# Reshaping a minibinder against a PadR-family regulator

The surface this binder covers has a helical part and a strongly basic part. The helices present methionine, isoleucine, glutamine and histidine side chains, while a nearby loop and strand carry a cluster of arginines and lysines. The target is a DNA-binding transcriptional regulator of the PadR family, from the Bacteroidota/Chlorobiota group, and the binder is a helical protein of 70 residues.

Target sequence: MKRTAIGEFEEMVLLMVLILQDEAYMISLQNELLEKANRSITMGALHTTLSRLEKKGLLSSEMGEPTKERGGRRKRIYQVSAAGKSELNTIKEMRKSLWDQVPQFALKFG

Starting binder: DVEERRRRLLELLREFLREGGGPLAPEARAYIDIIEDTDDDDFEKIVREFRNEELYEAVMRFERRRERQQ

All structures and binding effects here are computed, not measured.

At the start, the binder's second and third helices lie against target I27, Q30, M43 and H47. The binder's acidic stretch from E36 to D42 faces target R73, K75 and R76, and its first helix also reaches R73. Each step makes swaps in the best design so far, called the parent, and is compared with it.

## 1. R7D and V59L

The sequence containing R7D and V59L is predicted to bind about as tightly as the parent, which stays in place. These positions, in the binder's first and fourth helices, make no lasting contact with the target before or after. That probably explains why even a charge reversal is tolerated.

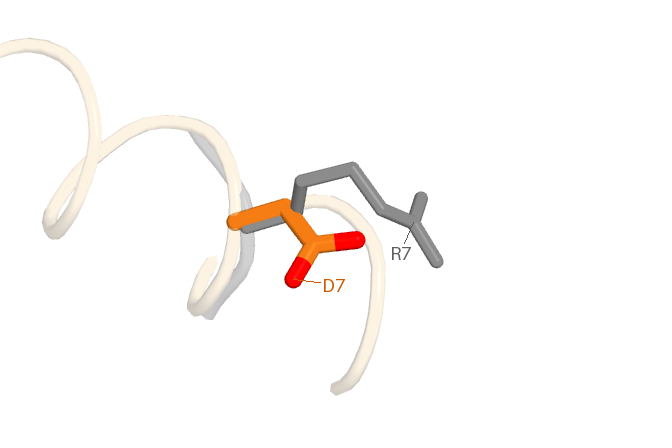
Close-up of R7D, with the old side chain gray and the new one orange; target residues, blue in these views, are too distant to be drawn. Dashes in these pictures mark polar contacts in a single prediction; some don't hold up in repeat predictions, and the text doesn't count them.

## 2. I34T and T38Q

Variant I34T/T38Q behaves in the model as a severely compromised binder and is dropped. In the parent, I34 of the second helix rests against target M43 and H47, and the backbone of loop residue T38 hydrogen-bonds to target R73. The variant has no reliable placement, so its contacts are unknown. Threonine offers less nonpolar surface than isoleucine, but either swap could be responsible.

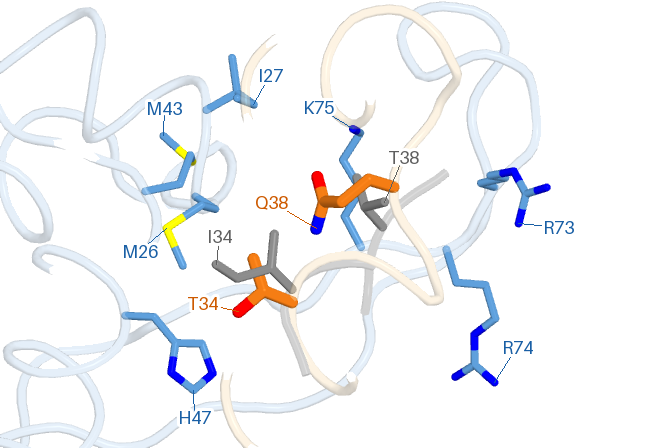
I34T and T38Q, with target M43, H47 and R73 among the residues shown.

## 3. E36R and D39A

Put simply, E36R with D39A is predicted to make the binder stick far less tightly. Binder position 36 keeps its backbone hydrogen bond to target R73. In the following loop, D39 had a salt bridge to target K75 and a hydrogen bond to T67, whereas alanine merely touches K75. Binder D37 also loses its backbone bond to target R76. Removing two acids and adding an arginine probably suits this basic surface poorly, and the parent stays.

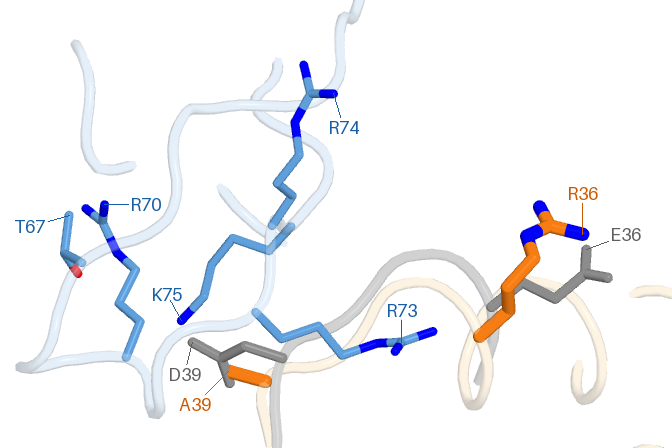
D39A and E36R beside target T67, R73 and K75.

## 4. D37I and D42S

The complex with the D37I/D42S variant is computed to be much weaker than the parent's, and the swaps are discarded. Binder D37, ending the second helix, holds target R76 by a salt bridge and a bond between backbones. Binder D42, in the third helix, pairs with target K75 and touches I27. Neither replacement can form a salt bridge, a plausible cause, though the model finds no dependable arrangement to inspect.

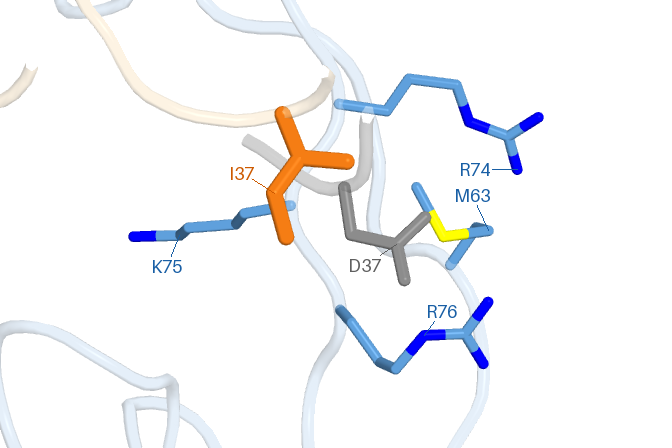
D37I near target M63, K75 and R76.

## 5. D33Q and I35Q

For D33Q with I35Q, the predicted result is a large loss of binding, so the parent remains. In the second helix, D33 lies against target H47 and hydrogen-bonds to it, while I35 has no persistent target contact. The variant's position on the target is uncertain. Glutamine may fit the histidine poorly, or the loss of I35 may disturb the binder's own packing.

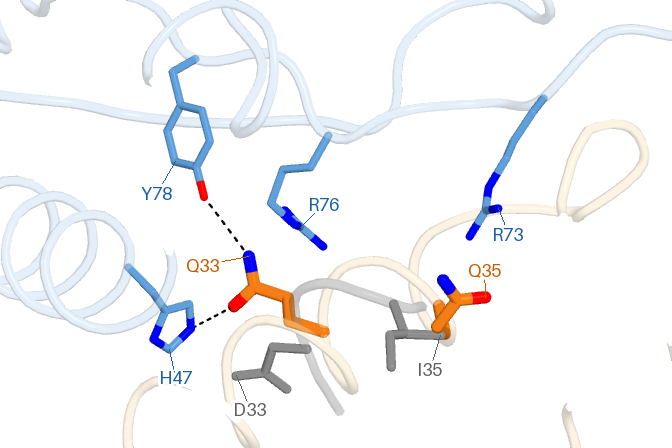
D33Q and I35Q with target H47, R73, R76 and Y78.

## 6. A30I and E49Q

The sequence containing A30I and E49Q is predicted to bind more tightly and becomes the parent. Binder position 30, in the second helix, still touches target H47, now with a larger nonpolar side chain. In the third helix, Q49 keeps the glutamate's hydrogen bond to target Q30 and its contact with M43, but not its bond to the M43 backbone.

Elsewhere, binder I46 gains contact with target I27, and binder D33 loses its hydrogen bond to H47. Better packing, or the removal of a charge beside methionine, may outweigh the lost bonds; the two swaps cannot be separated.

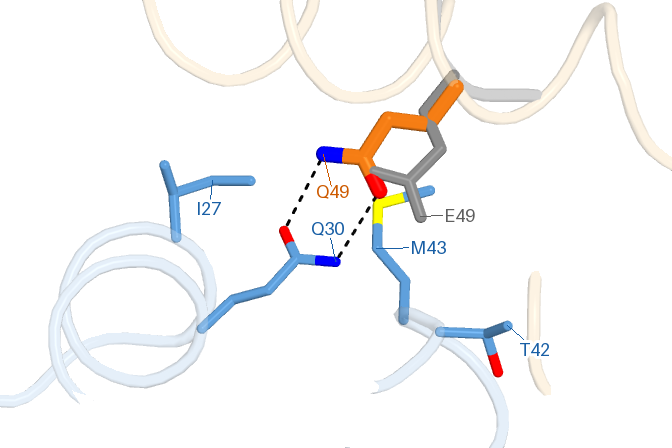
E49Q among target I27, Q30, T42 and M43.

## 7. E36P and E53L

Variant E36P/E53L is modelled as a poorer binder and is set aside. Binder P36 retains the backbone bond to target R73, and L53, in a loop, gives up the glutamate's faint contact with target T42. Binder I30 now reaches target G44, but binder I46 and Q49 both come away from M43. That thinner coverage of the methionine may be the cost.

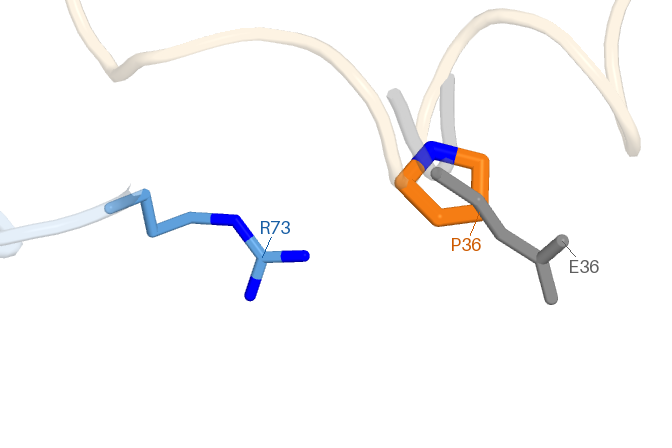
E36P next to target R73.

## 8. R6Y and Q49I

In short, R6Y with Q49I is expected to loosen the binder's hold, and neither swap is kept. In the first helix, tyrosine still leans on target R73 and removes a close meeting of positive charges, which seems helpful in principle. Binder I49 still touches target M43 but cannot hydrogen-bond to Q30. That missing bond is a plausible, though not isolated, cause.

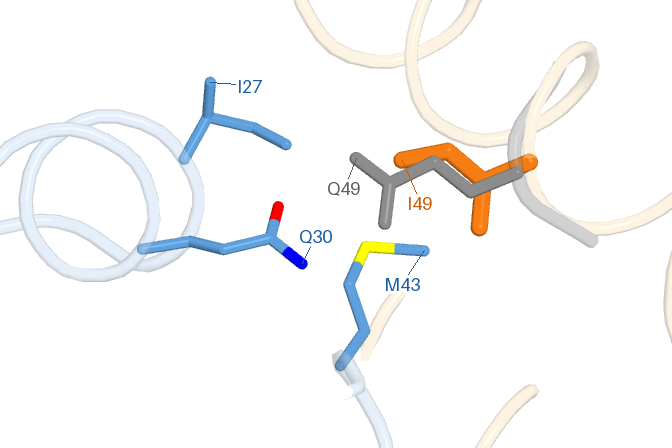
Q49I facing target I27, Q30 and M43.

## 9. I34L and D42H

The I34L/D42H complex is predicted to be far weaker than the parent's and is not pursued. Binder I34 sat against target M43 and H47, while D42 touched target Y25 and I27 and formed a salt bridge with K75. No trustworthy pose emerges for the variant. Leucine keeps the size and greasiness of isoleucine but branches differently, and histidine removes the negative charge, so either shape or charge could be at fault.

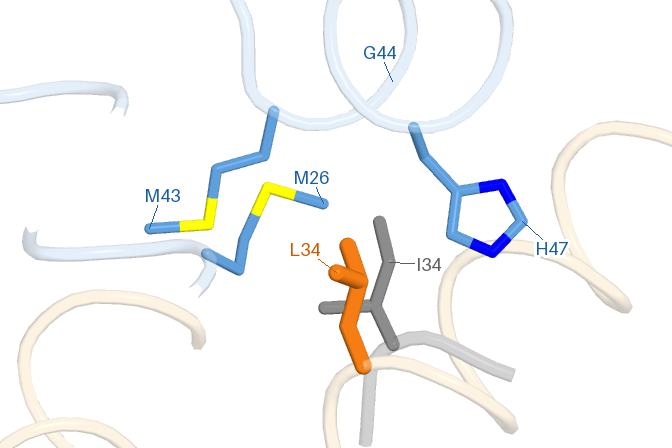
I34L beside target M26, M43, G44 and H47.

## 10. T38S and I46V

With T38S and I46V, the computed result is a gain in binding, and both swaps are carried forward. Each removes a methyl group. Binder S38 only grazes target R73, R74 and K75, without threonine's backbone bond to R73. In the third helix, V46 keeps contact with target M43 but no longer reaches I27. Smaller side chains might let the surfaces settle together, but the contacts do not explain the gain.

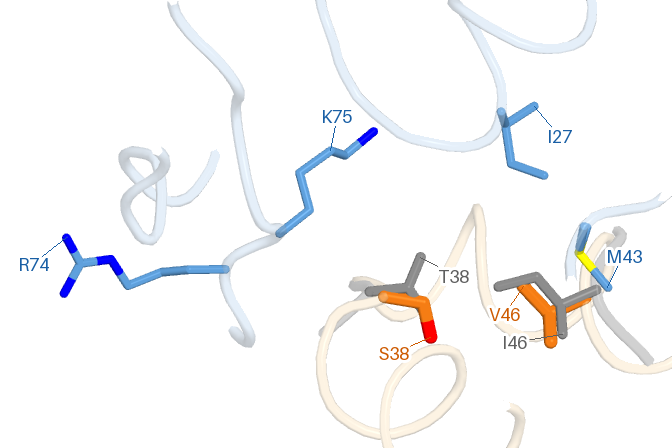
I46V and T38S with target I27, M43, R74 and K75.

## 11. I34Y and Q49I

The sequence containing I34Y and Q49I is predicted to bind much more loosely, leaving the parent unchanged. Binder Y34 touches target M26 and M43 but leaves H47. Binder I49 trades its hydrogen bond and M43 contact for packing against target Q30, N31 and L34.

The whole binder shifts. New hydrogen bonds reach target G44 and Y25, but binder D33 leaves H47 and binder D37 loses its backbone bond to R76. Q49I caused a milder predicted loss in step 8, which hints that the bulky tyrosine adds to the damage.

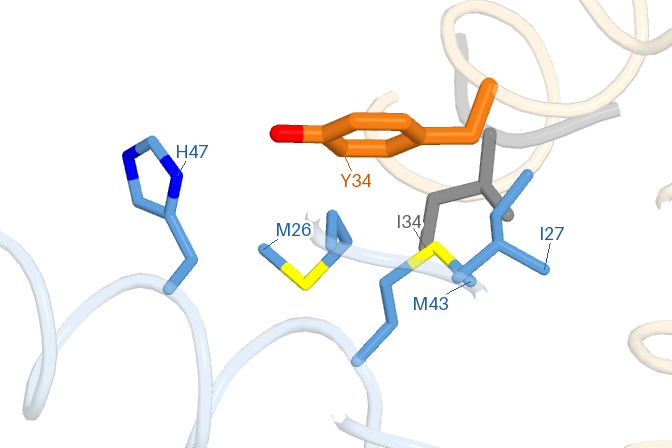
I34Y with target M26, I27, M43 and H47, the old binder laid onto the new pose.

## 12. I34M and Q49S

Variant I34M/Q49S is computed to be a much poorer binder and is rejected. Binder M34 keeps contact with target M43 and H47 and adds M26, while the short S49 touches M43 without bonding to Q30. Binder Y31 and V46 both lose target M43, and binder D42 loses Y25. The flexible methionine may support the surrounding packing less well than isoleucine, although the serine could also be responsible.

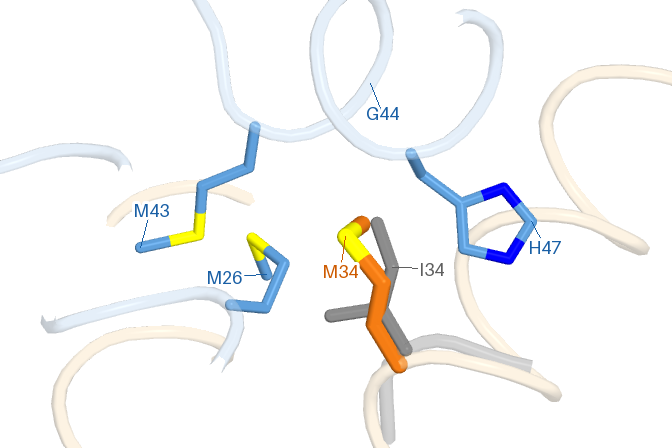
I34M among target M26, M43, G44 and H47.

## 13. D37M and E53Y

Put simply, D37M with E53Y makes the modelled binder stick far less tightly, and the parent stays. Binder M37 still lies against target R76, but both the salt bridge and the backbone bond are gone. Binder Y53 adds packing on target T42 and M43, and binder Y31 gains a hydrogen bond to the G44 backbone. These additions apparently cannot replace the polar grip on R76.

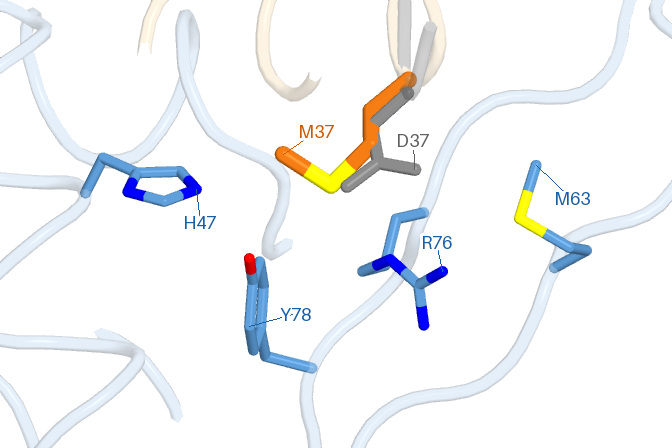
D37M near target H47, M63, R76 and Y78.

## 14. D37F and Q49E

The complex with D37F and Q49E is expected to hold far less tightly than the parent's, so it is left behind. Binder F37 touches target M63 and R76 but forms neither of the aspartate's bonds. Binder E49 keeps the bond to target Q30, regains the one to the M43 backbone and touches T42.

Binder D33 picks up a salt bridge to R76, while binder Y31 and D42 lose target M43 and Y25, respectively. Pairing the arginine from another position evidently does not rescue this variant.

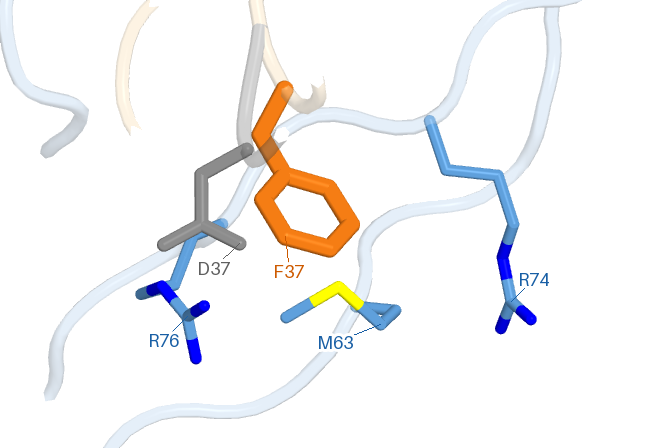
D37F against target M63, R74 and R76.

## 15. D37Q and Q49Y

For D37Q with Q49Y, the prediction is a steep loss of binding, and the parent is retained. The swaps replace the binder's partners for target R76 and Q30, and the model cannot place the variant with confidence. Glutamine is polar but uncharged, so the result fits a need for negative charge at binder position 37, though the large tyrosine may contribute.

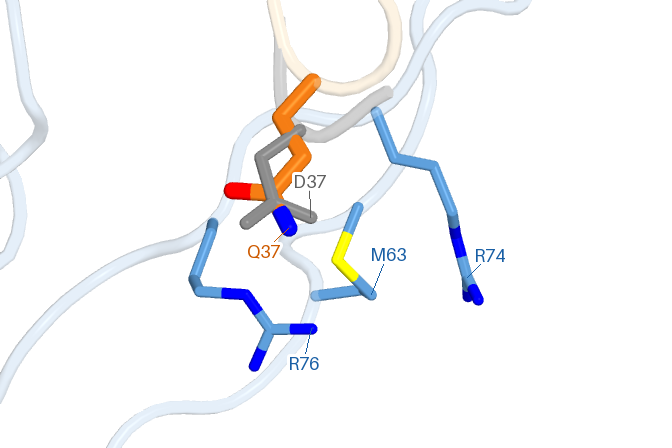
D37Q with target M63, R74 and R76.

## 16. R6A and Y31W

The sequence containing R6A and Y31W is predicted to bind more tightly and takes over as the parent. Binder A6 still touches target R73, without placing a positive charge beside it. In the second helix, W31 sets a larger ring against target M43, though it lacks the tyrosine's contact with G44.

Contacts around target R73 reorganize: binder E3 rests against it, and S38 and the I35 backbone gain hydrogen bonds as the E36 backbone loses its own. Binder D42 leaves target Y25. Relieved repulsion may help, but step 8 also removed R6 without a net gain, so the small size of alanine or the tryptophan may matter too.

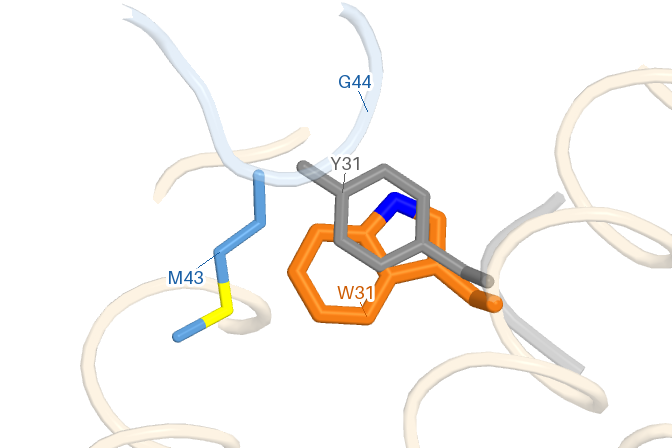
Y31W beside target M43 and G44.

## 17. E36R and D39P

Variant E36R/D39P is modelled as a badly compromised binder and is not kept. Binder E36 only brushed the target, whereas R36 brings a positive charge close to target R76. Binder D39 had a salt bridge to target K75, a backbone bond to R73 and contact with T67 and R74; proline just touches K75. Binder E3 and S38 lose interactions with R73, and binder D40 loses its salt bridge to target K68. As in step 3, making this stretch less acidic appears costly.

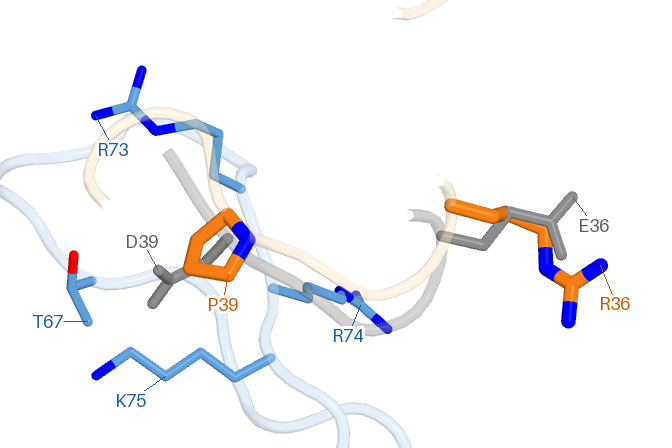
D39P and E36R with target T67, R73, R74 and K75.

## 18. D33N and D39Y

In short, D33N with D39Y is predicted to weaken the binder's hold greatly, so the parent stands. Binder N33 touches target H47 without the hydrogen bond the parent's aspartate makes. Binder Y39 lies against target R73 and gives up the K75 salt bridge.

Binder E3 and D40 form new salt bridges to target R73 and K75, respectively, but binder A6, I35 and S38 lose interactions with R73. Step 6 tolerated losing the H47 bond, so position 39 is the likelier cause.

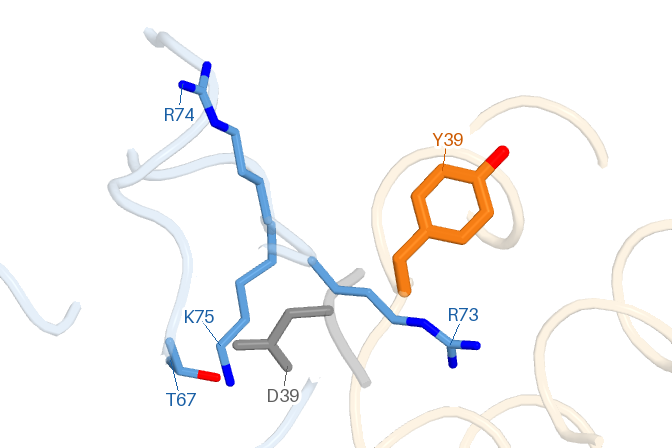
D39Y near target T67, R73, R74 and K75.

## The resulting design

The best design is the one from step 16, carrying R6A, A30I, Y31W, T38S, I46V and E49Q. It is predicted to bind far better than the starting binder, with a confidently modelled interface.

Final binder: DVEERARRLLELLREFLREGGGPLAPEARIWIDIIEDSDDDDFEKVVRQFRNEELYEAVMRFERRRERQQ

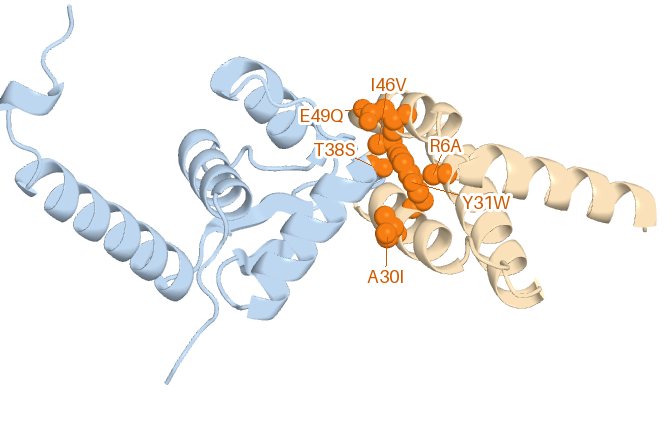
The whole final complex, with the target pale blue, the binder pale orange and side chains that differ from the start as orange spheres.

## What this target wants

Against the target's basic loop and strand, the predictions favor acidic side chains. Binder D37 holds target R76, binder D39 and D42 pair with K75, and binder D40 pairs with K68 and R73. Every variant replacing D37, D39 or D42 has much weaker predicted binding. Near target R73, the favored design uses small residues, A6 and S38.

On the helical patch, the predictions favor closely fitted nonpolar side chains: binder I30 at target H47, binder W31 and V46 at M43, and binder I34 touching both. No variant replacing I34 holds up, even with leucine or methionine. Polar partners complete the patch, with binder D33 bonding to target H47 and binder Q49 to target Q30.

The predictions argue against adding arginine at binder position 36, trading salt bridges for nonpolar bulk, or giving up the hydrogen bond at position 49. Because all swaps came in pairs, these preferences are inferences, strongest at positions 34, 37 and 39, where several different replacements point the same way.